# Shaping a minibinder for an NB-ARC domain-containing protein

A phenylalanine, with its flat, oily ring, sits in a helix near the N-terminus of the target, an NB-ARC domain-containing protein from the grasses (Poaceae). A loop and a leucine-rich strand follow it. The binder is a 63-residue miniprotein.

Target sequence: MERFTKEQEYALHFLVSLQQILFLNLSKLQSLPEGLQKHTNLKQLVVVSCPVVRSLPEDGLPKSLQELNVCHCGNAELKQQCEGLVGTIPKIILEL

Starting binder: MSRRARLWARLRRRFPEIAAEYERRGVGPNRKRLNAIIFALGSPREREALRLILEIAREDERQ

In silico complex, binder last:
Amino acid sequence: MERFTKEQEYALHFLVSLQQILFLNLSKLQSLPEGLQKHTNLKQLVVVSCPVVRSLPEDGLPKSLQELNVCHCGNAELKQQCEGLVGTIPKIILEL
Amino acid sequence: MSRRARLWARLRRRFPEIAAEYERRGVGPNRKRLNAIIFALGSPREREALRLILEIAREDERQ
């Protein structure tokens, strides 16, 4: 799965109680779903072993986010974006 | 058996590694409401797994 469909993104938006989203071992995924900014209860976003994800969502991340964990992804642009959020998100974990 | 429990049984049967990850976090058929979405690959049927997870999550939101 290279991208989330509009239907999948829409389904995520209904999950207003969601506190954590984890993307694990998604070898073909090129982009995270858009609309995460609207998840006002989301506390943790984890992206681990997703080697071809190139960027954080264009719409941004929700202000509620307390932890961003991006490990074993390898993409330099994604890492630069996460580094730019240091000081904005309380806990950022970046491991190559 | 509730709809949530039936969906969970299908998740366990079809995608045991995903169900196990949720169960390590204390989420199960009759336990803690789903407040996390876990996308994990290794399965050629990843869309079906996502559909089941989203159906379970929507069932929890209806409560």
């Amino acid at each position: 799965m290279e991208r989330f469909t509009k239907e999948q993104e829409y389904a995520l938006h209904f999950l207003v109680s969601l506190q954590q989203i984890l993307f694990l071992n998604l070898s073909k995924l090129q982009s995270l779903p858009e609309g995460l900014q609207k998840h006002t209860n989301l506390k943790q976003l984890v992206v681990v072993s997703c080697p071809v994800v190139r960027s954080l969502p264009e719409d941004g991340l929700p202000k509620s986010l307390q932890e961003l964990n991006v490990c074993h992804c390898g993409n330099a642009e994604l890492k630069q974006q996460c580094e730019g959020l240091v000081g904005t998100i309380p806990k950022i974990i970046l491991e190559l | 058996m509730s709809r949530r429990a039936r969906l969970w049984a299908r998740l366990r049967r079809r995608f045991p590694e995903i169900a196990a990850e949720y169960e390590r976090r204390g989420v199960g058929p009759n336990r803690k409401r789903l407040n996390a979405i876990i996308f994990a690959l290794g399965s050629p049927r990843e869309r079906e797994a996502l559909r089941l997870i989203l159906e379970i999550a929507r069932e929890d939101e209806r409560q």

Every structure and outcome here is computed, and none comes from an experiment. Each design is made from the current lead and compared with it. The first lead is the starting design, which has no reliable placement on the target. All swaps are in the binder.

## 1. What follows from I37S, in the strand, and E61Q, in the third helix?

This design is predicted to bind worse. Serine replaces an oily side chain with a small polar one, and glutamine removes a charge. Neither version docks convincingly, so contacts cannot explain the drop.

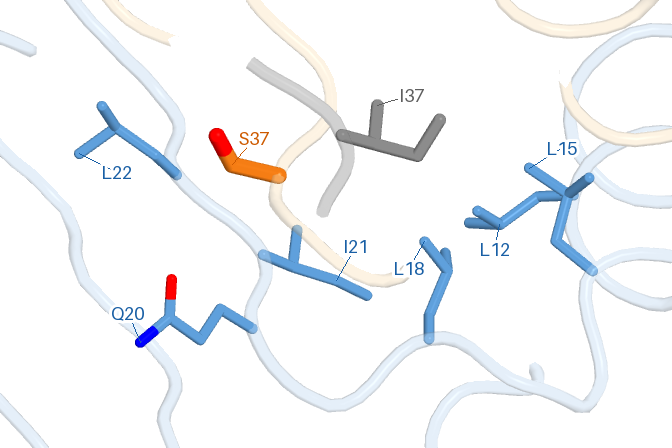
I37S near target L12, L15 and I21, with the old side chain gray, the new one orange and target residues blue. In every panel, a dashed line is a polar contact in that particular model; the description keeps to bonds found in a majority of the models.

## 2. How does the loop swap A40R fare?

Predicted binding is worse. A long, positive side chain replaces a methyl group just past the strand, but the binder's position stays uncertain and the cause is unclear.

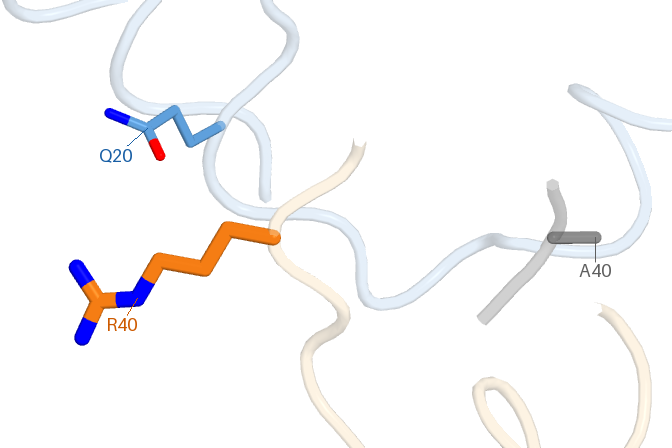
A40R near target Q20, with the old binder laid onto the new pose.

## 3. What do the strand swaps A36M and F39T do?

The pair is predicted to bind worse. Position 36 grows while 39 trades its ring for a small polar group. Again, there is no dependable interface to read.

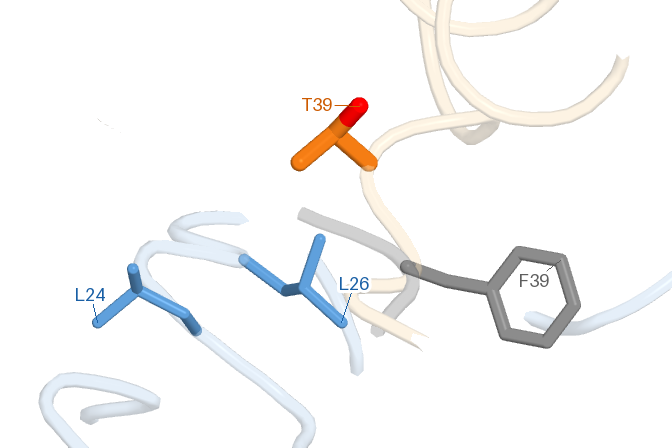
F39T near target L24 and L26, with the old binder overlaid on the new pose.

## 4. What about A36T and F39L at the same positions?

This design is predicted to bind better and becomes the current lead. A defined interface appears. The binder's T36 touches and hydrogen-bonds to target Q20. Its L39 nestles against target F4, F23 and L26, while forming backbone hydrogen bonds with L22 and L24.

The two strands thus pair up. Threonine favors strands, and leucine may fit the oily patch more easily than a rigid ring, though the credit cannot be divided.

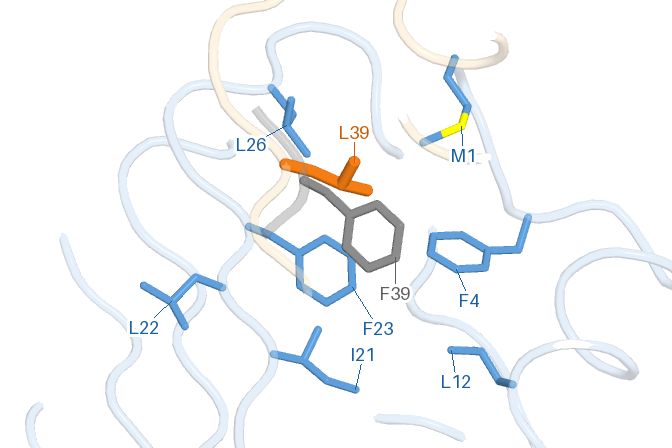
F39L among target F4, L22, F23 and L26.

## 5. How do L50V and E61A, both in the third helix, compare?

They are predicted to bind worse, and the placement becomes uncertain. In the lead, L50 rests on target M1, F4 and Q8, while E61 lies along L15, V16 and S17, hydrogen-bonding to the last two. Valine has less reach, and alanine's side chain cannot hydrogen-bond, so either could matter.

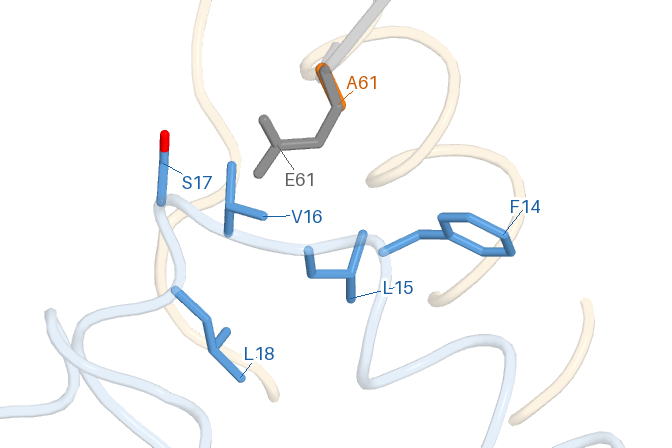
E61A beside target L15, V16 and S17.

## 6. And L50M with E61V?

The prediction is again for worse binding, without a settled pose. Methionine keeps position 50 oily but changes its shape. Valine cannot supply glutamate's hydrogen bonds to the target loop, a plausible but untested cause.

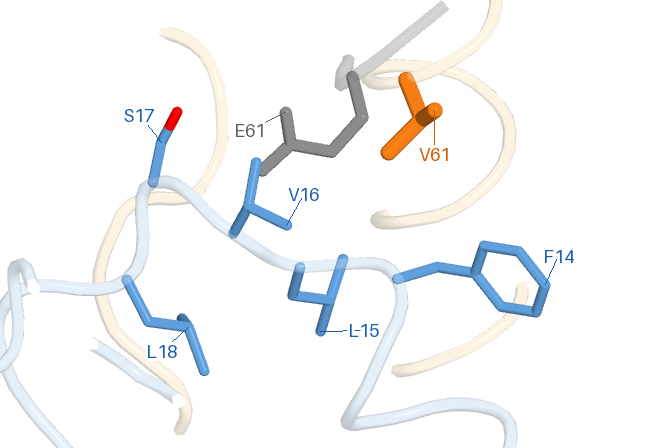
E61V beside target L15, V16 and S17.

## 7. What happens with L34F, in a loop, plus the helix swaps A49Y and E61Q?

Together they are predicted to bind worse. The binder's L34 and A49 have no lasting target contact to lose, whereas E61 holds the target loop around S17. The new design cannot be placed reliably, and no single swap can be blamed.

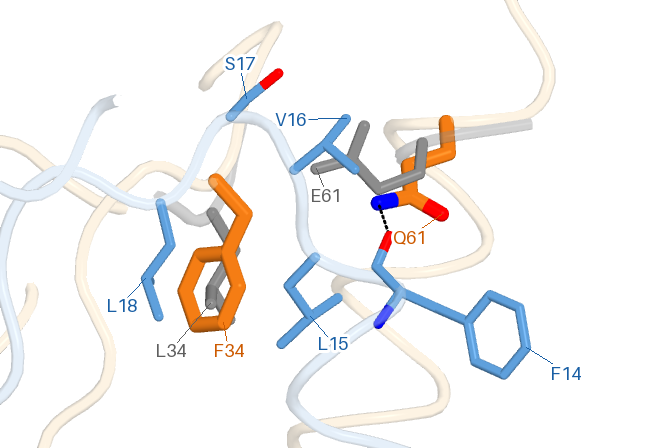
E61Q and L34F, with target F14 through L18.

## 8. What does E46M, in the third helix, do alone?

Predicted binding is about the same, so the lead stays. Glutamate touches target M1 and hydrogen-bonds to its backbone. Methionine keeps only the touch, and its oily contact may offset the missing bond.

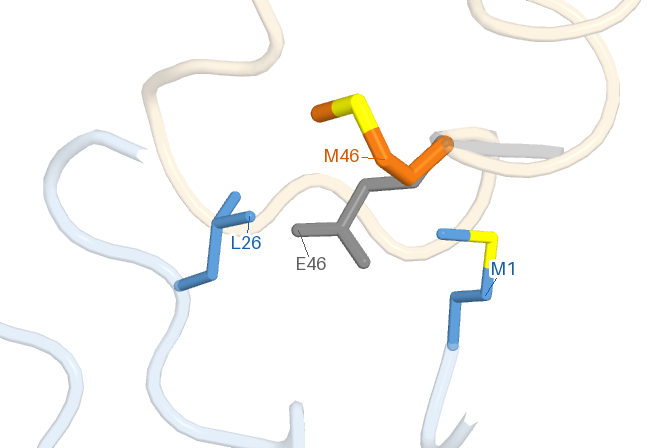
E46M near target M1 and L26.

## 9. How do the loop swaps V27I and L34F fare?

This pair is predicted to bind better, and both swaps carry forward. Neither position contacts the target consistently, before or after, but the binder's I38 now meets target L22. The larger side chains may help position the strand, though the contacts leave this open.

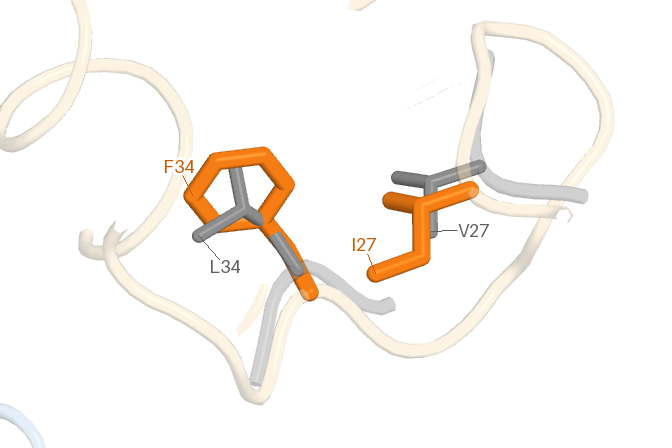
V27I and L34F, with no target residue close enough to draw.

## 10. What comes of E46M, A49Y and E61Q along the third helix?

The design is predicted to bind better and becomes the current lead. M46 reaches target F4 and Q8 as well as M1. Y49, like the alanine before it, makes no regular contact. Q61 gives up glutamate's hydrogen bonds and only grazes target F14 and V16.

Elsewhere, binder R51 forms a salt bridge with target E7, S43 meets M1, and L39 exchanges L26 for L12. Binder I38 leaves target L22, and L41 loses a backbone bond to L24. All three swaps appeared in earlier designs that did not advance, so their value seems to depend on context.

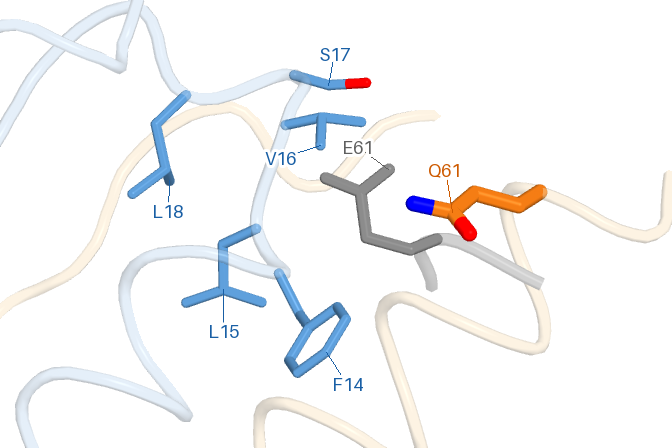
E61Q near target F14, V16 and S17.

## 11. What if the strand takes T36Y and L39Y?

Binding is predicted to be far worse. T36's hydrogen bond to target Q20 and L39's fit against F4, L12 and F23 give way to an unresolved pose. Bulky rings may crowd the paired strands, consistent with the uncertain docking of designs carrying F39.

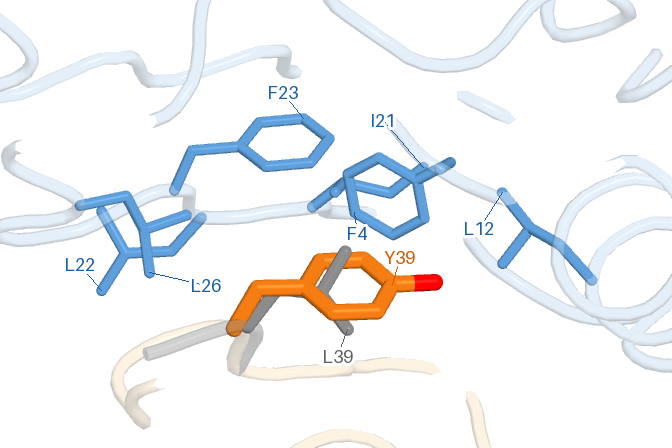
L39Y among target F4, L12 and F23.

## 12. What is the effect of R33G, in the loop before the strand?

This design is predicted to bind far better and takes over as the current lead. Arginine only brushes target S17, and glycine has no persistent contact. The gains lie elsewhere: binder I37 meets target L15, L50 meets F4, and L54 meets Y10. Glycine's flexibility, or the removal of a bulky charge, may let strand and helix settle together.

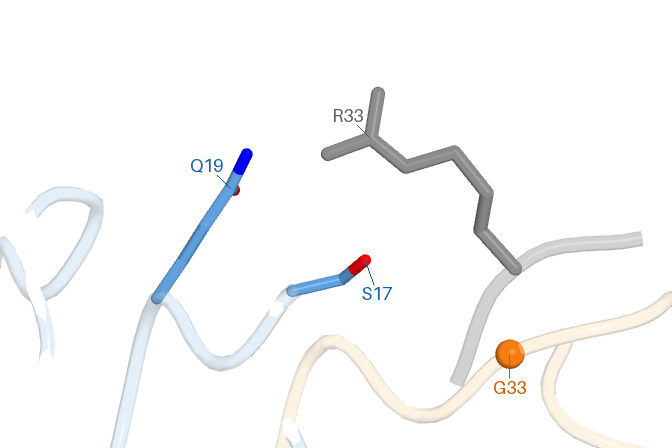
R33G near target S17 and Q19.

## 13. How do the helix swaps M46I and A57V compare?

The pair is predicted to bind far worse. I46 keeps target M1 and F4 and adds Q8, while position 57 shifts from F14 to L15. Despite some new contacts, binder I37 loses target L12 and L15, and R25 loses its hydrogen bond to Q20. Both new residues branch close to the backbone, which suits helices poorly and may disturb the fit.

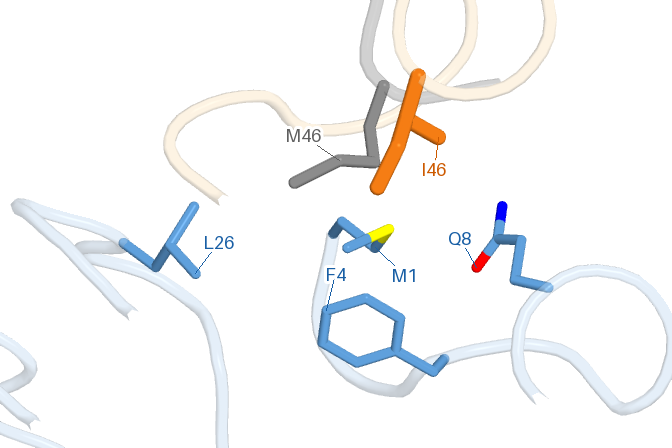
M46I beside target M1, F4 and Q8.

## 14. What about S43L, in a loop, with R51K, in the third helix?

Far worse binding is predicted. Position 43 loses target M1, and lysine, although still positive, does not keep arginine's salt bridge to E7. Its shorter reach may be why. Binder I37 and R25 suffer the same losses as in design 13, and the two swaps' effects cannot be separated.

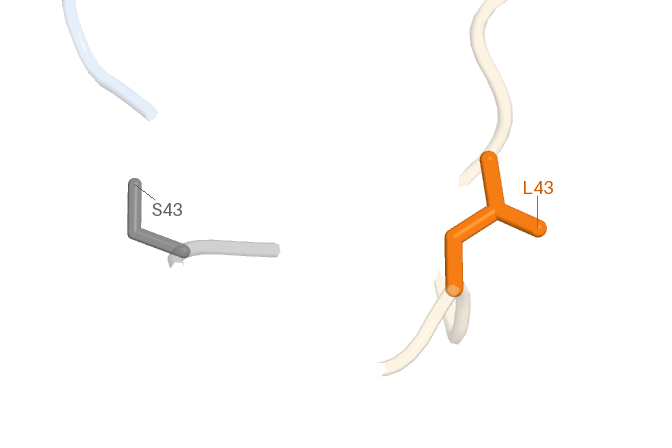
S43L, with the old binder laid onto the new pose and no target residue near enough to draw.

## 15. What does adding a hydroxyl through F34Y do?

The design is predicted to bind far worse. Phenylalanine skims target L15, S17 and L18, while tyrosine skims only the last two. Binder L54 gains L15, but I37 loses L12 and L15, and L39 loses L12. The polar hydroxyl may unsettle this loop and shift the neighboring strand.

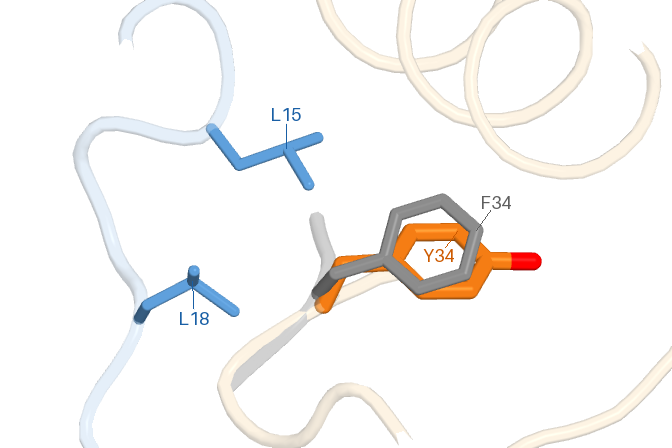
F34Y near target L15 and L18.

## 16. How do L41D, in a loop, and R47M, in the third helix, fare?

These swaps are predicted to bind far worse. Both positions make only glancing contacts before and after, 41 near target L26 and 47 near Q8. Yet binder M46 loses target F4, L54 loses Y10, and A57 loses F14. A charge beside leucines may be costly, but the helix's losses have no direct explanation.

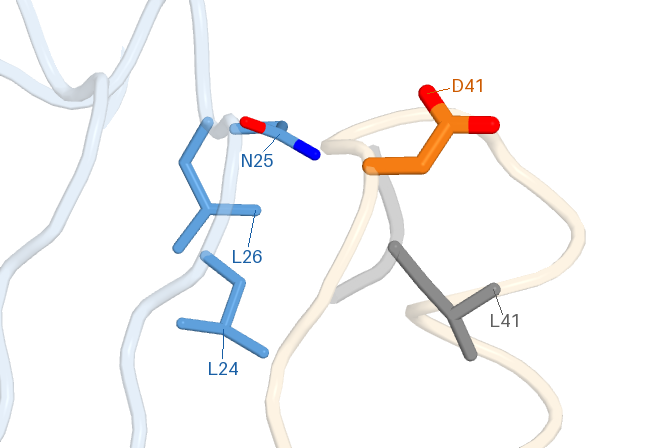
L41D near target L24, N25 and L26.

## 17. What follows from the strand swap L39K?

The prediction is far worse binding, with no trustworthy pose. Leucine sits against target F4, L12 and F23 while its backbone pairs with L22 and L24. Lysine would bring a charge into this oily pocket, probably at a steep cost.

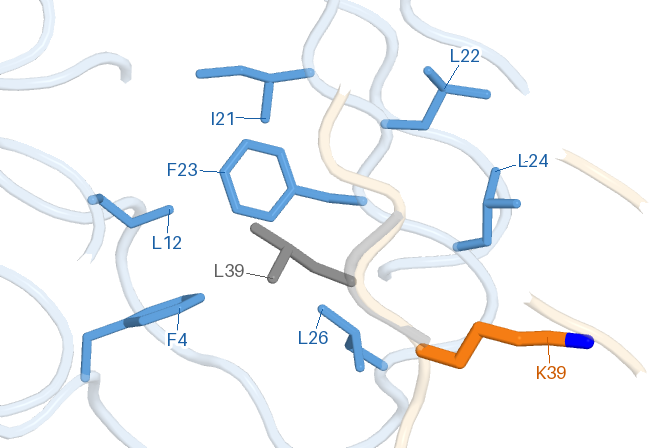
L39K among target F4, L12 and F23.

## What does this target want from a binder?

Design 12 is the best overall and is predicted to bind far better than the start, with a well-defined modelled interface. It carries V27I, R33G, L34F, A36T, F39L, E46M, A49Y and E61Q.

Final binder: MSRRARLWARLRRRFPEIAAEYERRGIGPNRKGFNTIILALGSPRMREYLRLILEIAREDQRQ

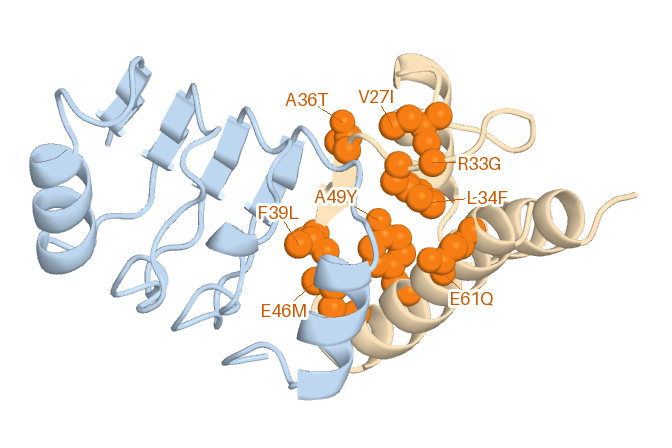
The final complex, with the target pale blue, the binder pale orange and changed side chains as orange spheres.

The predictions favor a binder strand that pairs with the target's, through backbone bonds from N35, I37 and L39 to the stretch from Q19 to L24. Oily, non-aromatic side chains suit 37, against target L12, L15, L18 and I21, and 39, against F4, L12 and F23. Polar T36 and R25 hydrogen-bond to target Q20.

They also favor an oily helix face. Binder M46 and L50 cover target F4, I53 meets L15, and L54 covers Y10, A11 and F14. A57, R58 and Q61 also lie against F14. At the edges, binder R51 pairs with target E7 and S43 touches M1. Before the strand, glycine is favored at 33 and phenylalanine at 34, although neither grips the target.

The clearest things to avoid are lysine at 39 and tyrosine at 34. Rings at 36 and 39, branching near the backbone at 46 and 57, and the pairs S43L with R51K and L41D with R47M also look unfavorable, though that evidence comes only from combined swaps.